Q: How does a binder grip a site made mostly of loops, where an exposed tryptophan and other oily side chains sit among backbone groups that hydrogen-bond readily with water? The target is thioredoxin from Pumilibacter, and the binder is a 63-residue minibinder.

Target: MKELNAMTFSEETNKELPTVVDFWAPWCGPCRSQTPILEQFASKYSGKVNVGKVNVDENPDLAQKFGIMSIPTIMVFKGGEVAARAVGVQSLEHLTKLAGL

Starting binder: DAFVRRAVRLMRRFVRRNGLELLSRERYRNLVVFRVRDGDEVLYVPVRRDDARRGEFRILVVQ

This is the structural model for those sequences.
Amino acid sequence: MKELNAMTFSEETNKELPTVVDFWAPWCGPCRSQTPILEQFASKYSGKVNVGKVNVDENPDLAQKFGIMSIPTIMVFKGGEVAARAVGVQSLEHLTKLAGL
Amino acid sequence: DAFVRRAVRLMRRFVRRNGLELLSRERYRNLVVFRVRDGDEVLYVPVRRDDARRGEFRILVVQ
Repeated sequence: MKELNAMTFSEETNKELPTVVDFWAPWCGPCRSQTPILEQFASKYSGKVNVGKVNVDENPDLAQKFGIMSIPTIMVFKGGEVAARAVGVQSLEHLTKLAGL
Repeated sequence: DAFVRRAVRLMRRFVRRNGLELLSRERYRNLVVFRVRDGDEVLYVPVRRDDARRGEFRILVVQ
């Protein structure tokens, strides 16, 4: 699962497949709970979705750009545009729904 | 550490000016995370070393 930054974000979110992005921080307990769920989701839909993470402490400009005021926040990109977003820990079922799978 | 002292000064000023309560802080190498009470809510304020230098910070809710 890729760690995204300002240099890689645009390319990863402009791919043909949907890209699910987790905005998180290491000190955030619920964010750490999201990780294994996101790994299961990425494995289940391998080849149908891209998955990445943005550490908001390392990427404050990205967090600001998307108005991230709560973590974890899941955002789904399709063709470089925001297709969906959700705040808080998301289940596998909700990730699937958000990504349109 | 000068970074940590600056971060604490910024946070003490912030909570005083806004009538908030500083609950705790946790230090990482280049980051201090403050927990601040605002009424019935707890806000998280991660202050990076660069943020402390510029006198800036962001406020986050954890869910």

A: In general, it has to cover nonpolar surface while replacing the hydrogen bonds of the water it displaces. All the structures and binding effects here come from computation rather than measurement.

Q: The starting binder is our working design. Its L31 rests against target D57, V33 against target W27, and V62 against target W27, C28 and P30. Its R48 hydrogen-bonds to the target's D57 backbone and touches P60. What consequence do L31->R, V33->L, R48->Y and V62->A have for binding?

A: Predicted binding becomes far weaker, and no reliable bound arrangement emerges. Alanine may leave the patch around target P30 uncovered, but any of the four substitutions could be responsible.

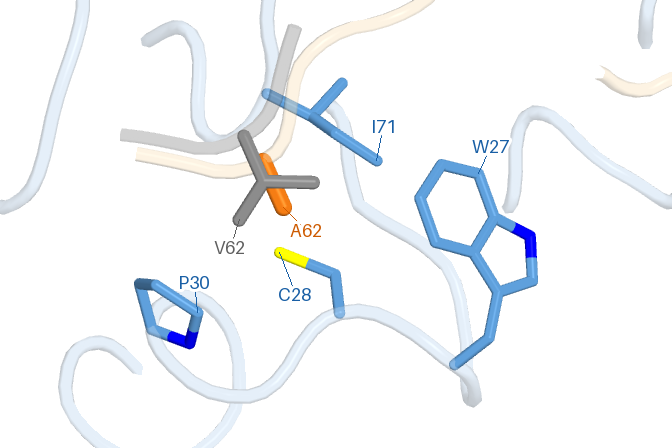
Binder V62->A beside target W27, C28, P30 and I71, with the old side chain gray, the new one orange and target residues blue. These views use one predicted model apiece and draw its polar contacts as dashes; some don't hold up in repeat predictions, and the text doesn't count them.

Q: Binder V61, in the terminal loop, pairs its backbone with target M69 and I71, and touches and hydrogen-bonds to target S70. True or false: V61->L, with L31->I, V33->N and R48->Y on the strands facing target D57, W27 and P60, changes binding very little.

A: False; modelled binding deteriorates sharply, leaving the binder's placement uncertain. Polar asparagine may be a poor neighbour for target W27, though its effect is not isolated.

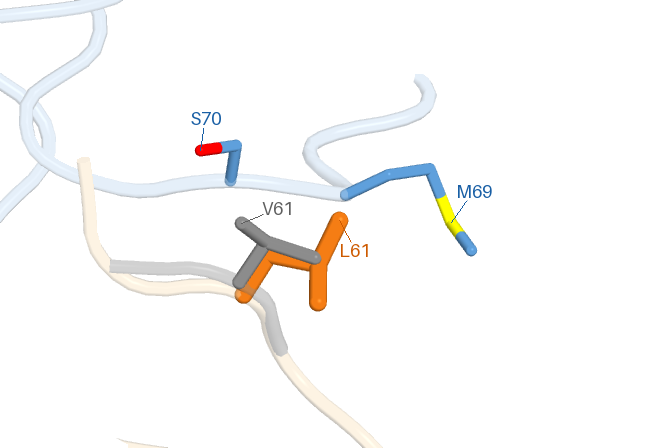
Binder V61->L beside target M69 and S70.

Q: Binder Y28, on the first strand, lies against target W27, and L31, on the second, against target D57. Is the variant with Y28->A and L31->M a gain, a loss or neutral?

A: A large predicted loss, with no dependable complex to inspect. Removing an aromatic ring from beside the target's tryptophan is a plausible cause, although the methionine may contribute.

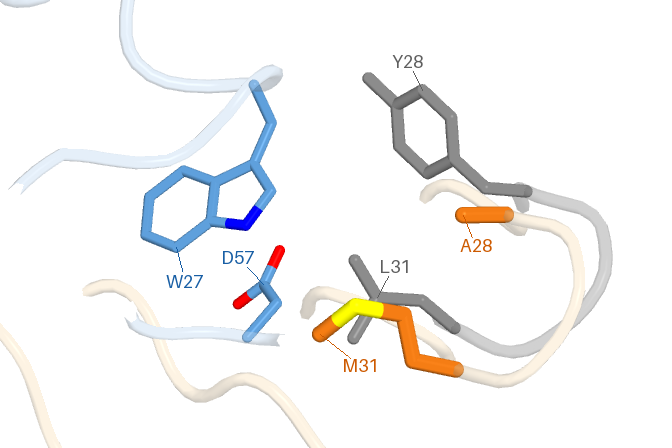
Binder L31->M and Y28->A beside target W27 and D57.

Q: Binder Q63 ends the chain, hydrogen-bonding to target S70, pairing backbones with target I71 and touching target V87. What does Q63->Y do to affinity, together with L31->R next to target D57?

A: It lowers predicted affinity greatly, so the starting binder remains the working design. Arginine near aspartate might seem attractive, but without a trustworthy structure the contacts cannot explain the result.

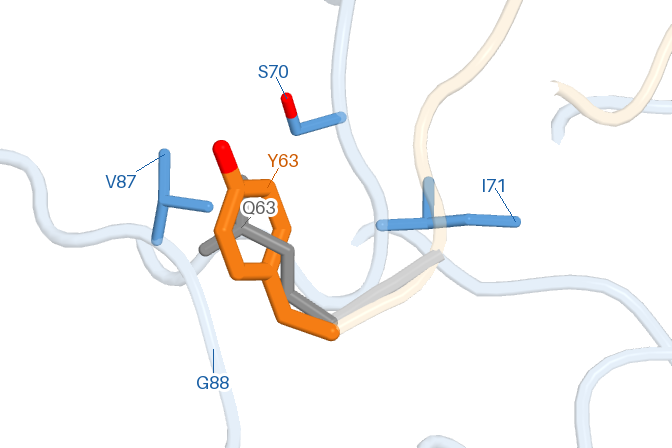
Binder Q63->Y beside target S70, I71, V87 and G88.

Q: What consequence follows from Y28->W and V61->R, where the binder's tyrosine meets target W27 and its valine runs along target M69, S70 and I71?

A: Computed binding becomes stronger, and this is the new working design. Binder W28 reaches target P26 as well as W27. Binder R61 keeps the backbone pairing and still touches target S70, though without the hydrogen bond to it. The larger ring probably covers more nonpolar surface, but the credit belongs to the pair.

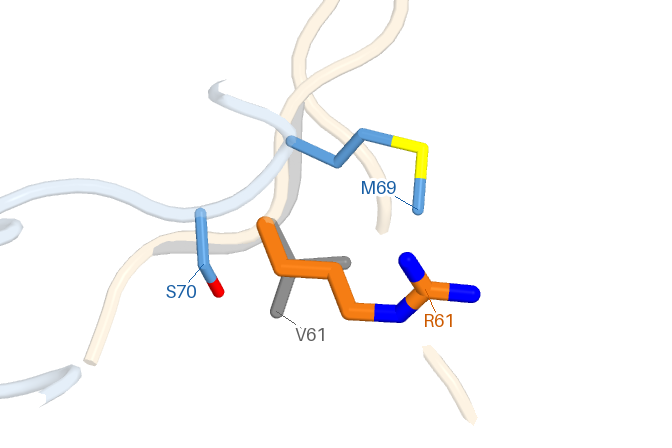
Binder V61->R beside target M69 and S70.

Q: Binder R58, on the fourth strand, now leans on target P60, while Q63 still meets target S70, I71 and V87. True or false: R58->H with Q63->E makes little difference.

A: False; binding is predicted to deteriorate. Binder H58 trades its contact for a hydrogen bond to the target's I68 backbone, and E63 loses the bond to target S70. The cost may come from changing the arginine or from adding negative charge at the chain end.

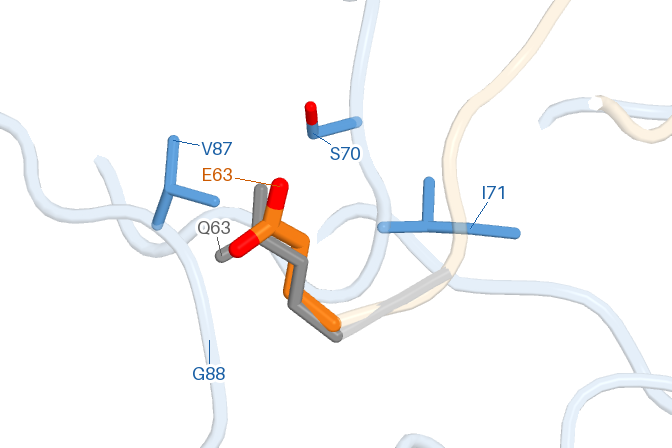
Binder Q63->E beside target S70, I71, V87 and G88.

Q: On the binder's fourth strand, L60 touches target W27 and M69. Its W28 covers target P26 and W27, R48 bonds to the target's D57 backbone, and R61 pairs with target M69 and I71. How would you label W28->Y, R48->Y, L60->V and R61->M together: gain, loss or neutral?

A: A large loss in the prediction. Binder Y28 no longer reaches target P26, and R58 leaves target P60. Binder Y48 bonds to target D57, V60 touches target W27 and I71, and M61 keeps the backbone pairing. Smaller side chains at 28 and 60 may thin the nonpolar cover, though neither is tested alone.

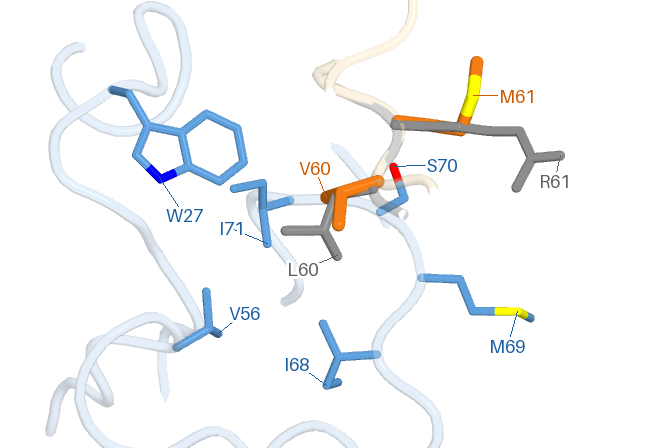
Binder L60->V and R61->M beside target W27, V56, I68, M69, S70 and I71.

Q: What happens to affinity with L60->F and Q63->N, replacing the leucine against target W27 and M69 and the glutamine against target S70, I71 and V87?

A: Nothing meaningful; predicted affinity holds about steady, and the working design stays. Binder F60 additionally reaches target V56, I68 and I71, and N63 preserves the glutamine's contacts. Binder V62 loses touch with target W27, which may offset the broader packing.

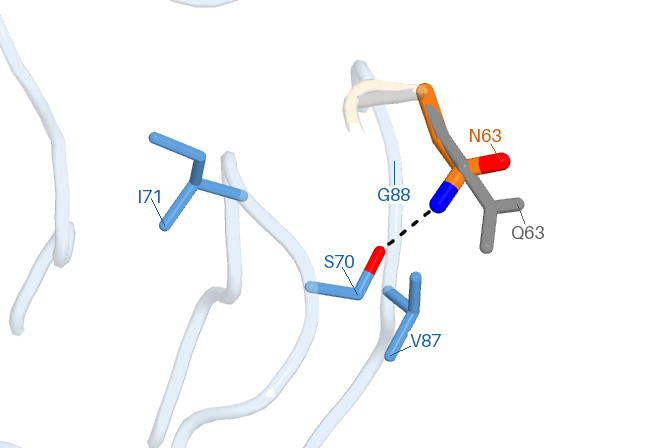
Binder Q63->N beside target S70, I71, V87 and G88.

Q: Binder I59, on the fourth strand, only grazes target M69. What is the consequence of I59->V, with Q63->R replacing the amide bonded to target S70?

A: Essentially none; modelled binding is about the same, and neither is kept. Binder V59 remains marginal, while R63 holds target I71 and V87 but drops the S70 bond. That bond therefore seems dispensable here.

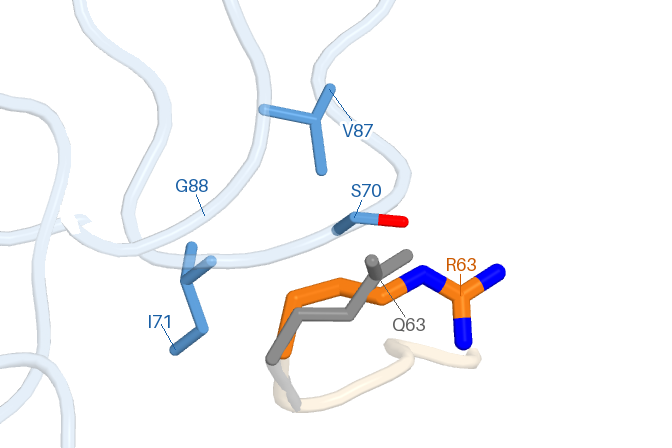
Binder Q63->R beside target S70, I71, V87 and G88.

Q: True or false: binding hardly changes with W28->E and L60->M, which replace the binder's ring on target P26 and W27 and its leucine on target W27 and M69.

A: False; computed binding deteriorates. Binder E28 makes no lasting target contact and R58 leaves target P60, although M60 adds target I68 and I71. A charged carboxylate is probably a poor replacement for a broad ring on this nonpolar patch.

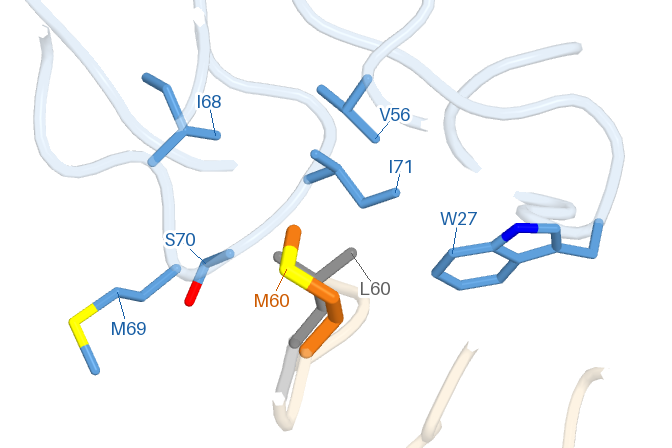
Binder L60->M beside target W27, V56, I68, M69, S70 and I71.

Q: Binder R61 and Q63 lie along target M69 to I71, with Q63 also against target V87. Gain, loss or neutral for R61->L with Q63->W?

A: A predicted loss. Both positions keep their contacts, and binder R58 even gains a salt bridge to target D57, so the contacts do not account for it.

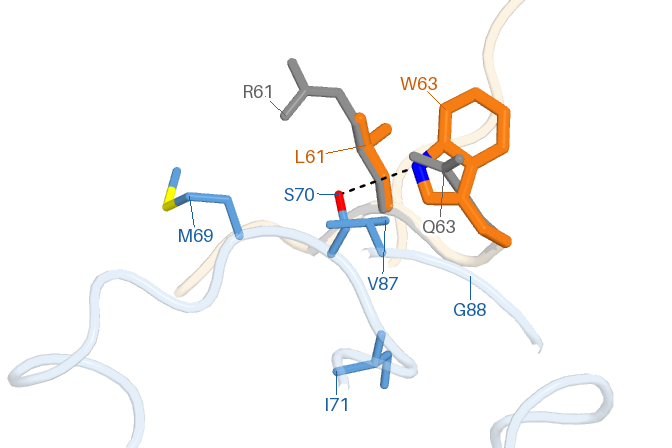
Binder Q63->W and R61->L beside target M69, S70, I71, V87 and G88.

Q: Binder I59 skims target M69, and L60 sits against target W27 and M69. What do I59->T and L60->R do to affinity?

A: They lower expected affinity steeply. Binder T59 stays peripheral, R60 touches target W27 and V56 and bonds to the I68 backbone, and binder Q63 loses its bond to target S70. Placing a charge among oily side chains likely costs more than the new hydrogen bond repays.

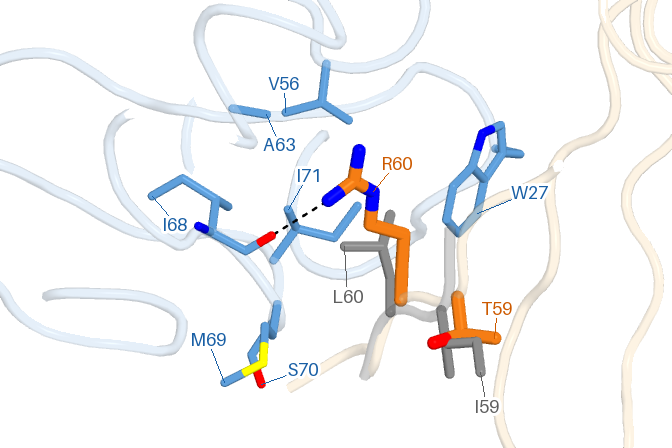
Binder L60->R and I59->T beside target W27, V56, A63, I68, M69, S70 and I71.

Q: On the binder's third strand, Y44 touches target W27 and R48 bonds to the target's D57 backbone. Binder I59 brushes target M69, and R61 pairs with target M69 and I71. What consequence do Y44->S, R48->K, I59->P and R61->W have?

A: Predicted binding becomes much weaker, with no convincing docked arrangement. Proline lacks a backbone NH and may disrupt the strand, while serine removes a ring from beside target W27. The individual effects cannot be separated.

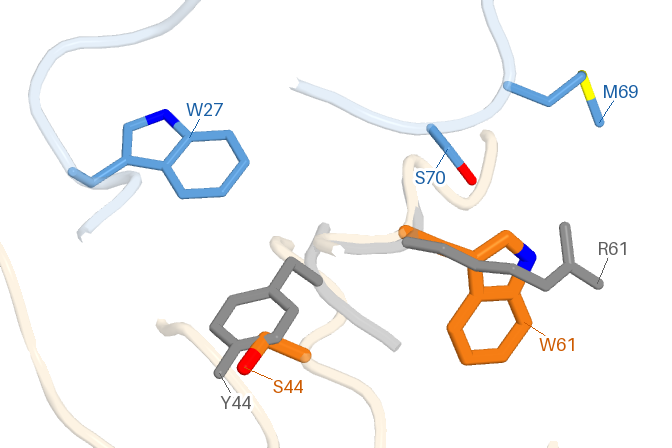
Binder R61->W and Y44->S beside target W27, M69 and S70.

Q: True or false: little changes with L60->Q and Q63->Y, at the binder positions touching target W27 and M69, and target S70, I71 and V87, respectively.

A: False; modelled binding deteriorates severely. Binder Q60 keeps its neighbours and bonds to the target's I68 backbone, while Y63 now rests on target S70 without hydrogen-bonding to it. This again suggests that polarity suits position 60 poorly, though the bulky tyrosine may share the blame.

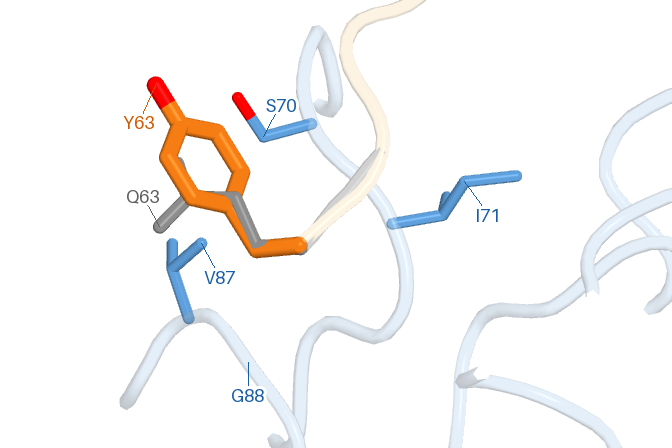
Binder Q63->Y beside target S70, I71, V87 and G88.

Q: Binder P46, on the third strand, touches target W27, and V62 touches target W27 and P30. Is P46->L with V62->A a gain, a loss or neutral?

A: A large computed loss, and the binder cannot be placed with confidence. Leucine may crowd the target's tryptophan, or alanine may be too small to span target W27 and P30.

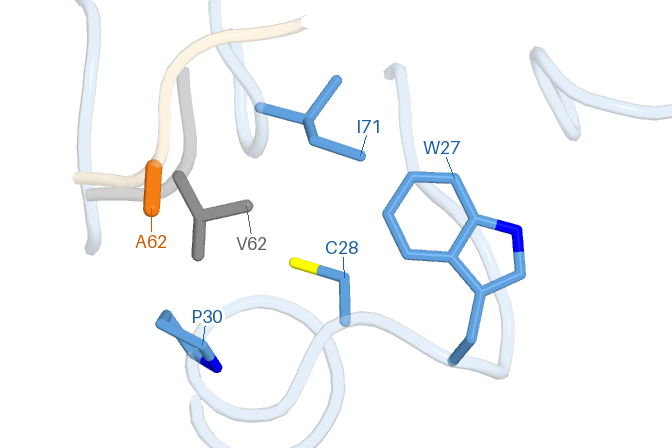
Binder V62->A beside target W27, C28, P30 and I71.

Q: In the working design, L31 only brushes target W27 and D57, P46 meets target W27, L60 meets target W27 and M69, and Q63 meets target S70, I71 and V87. What do L31->V, P46->V, L60->F and Q63->N do to affinity?

A: They raise predicted affinity, and all are carried forward. Binder V31 settles against target D57, V46 against target W27, and F60 against target W27, V56, I68, M69 and I71. Binder N63 keeps the glutamine's contacts, while R58 leaves target P60. Since L60->F with Q63->N is neutral by itself, the valines appear to tip the balance, perhaps because valine favors strands and fits compactly here.

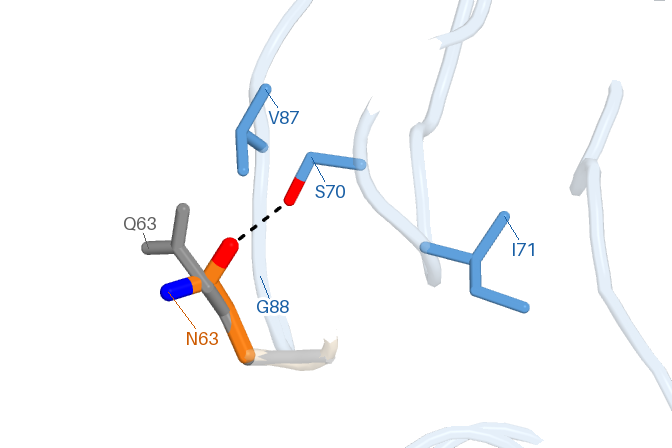
Binder Q63->N beside target S70, I71, V87 and G88.

Q: Which design is best overall?

A: This one, carrying Y28->W, L31->V, P46->V, L60->F, V61->R and Q63->N. It is predicted to bind far better than the start, with a confidently modelled interface.

Final binder: DAFVRRAVRLMRRFVRRNGLELLSRERWRNVVVFRVRDGDEVLYVVVRRDDARRGEFRIFRVN

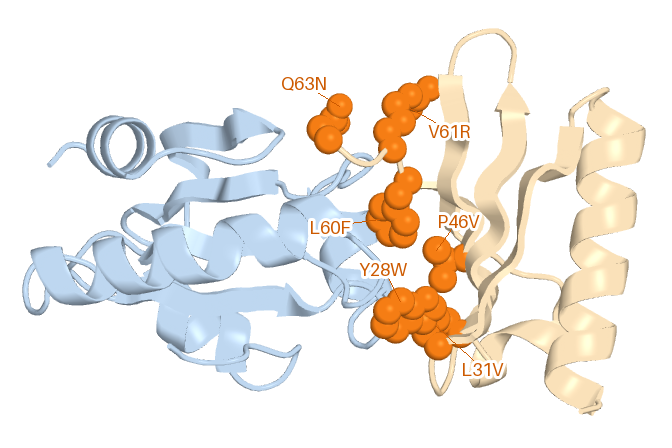
The whole final complex, with the target pale blue, the binder pale orange and side chains that differ from the start as orange spheres.

Q: What does this target want from a binder?

A: The predictions favor a nonpolar enclosure around target W27. In the best design, binder W28, Y44 and F60 supply its rings, and V33, V46 and V62 its compact side chains. Tryptophan at 28 extends to target P26, while position 60 suits leucine or phenylalanine.

They also favor backbone pairing of binder 61 and 63 with the target's M69 to I71 stretch, with arginine at 61 and an amide at 63, where arginine is tolerated too. Binder V31 and R48 hold the edge at target D57.

The warnings all come from combined substitutions, so they are tentative. Avoid polar or charged side chains at binder 60, alanine or glutamate at 28, alanine at 62, tyrosine at 48, aromatics at 63 and proline in the fourth strand. An added hydrogen bond or salt bridge does not by itself ensure better predicted binding.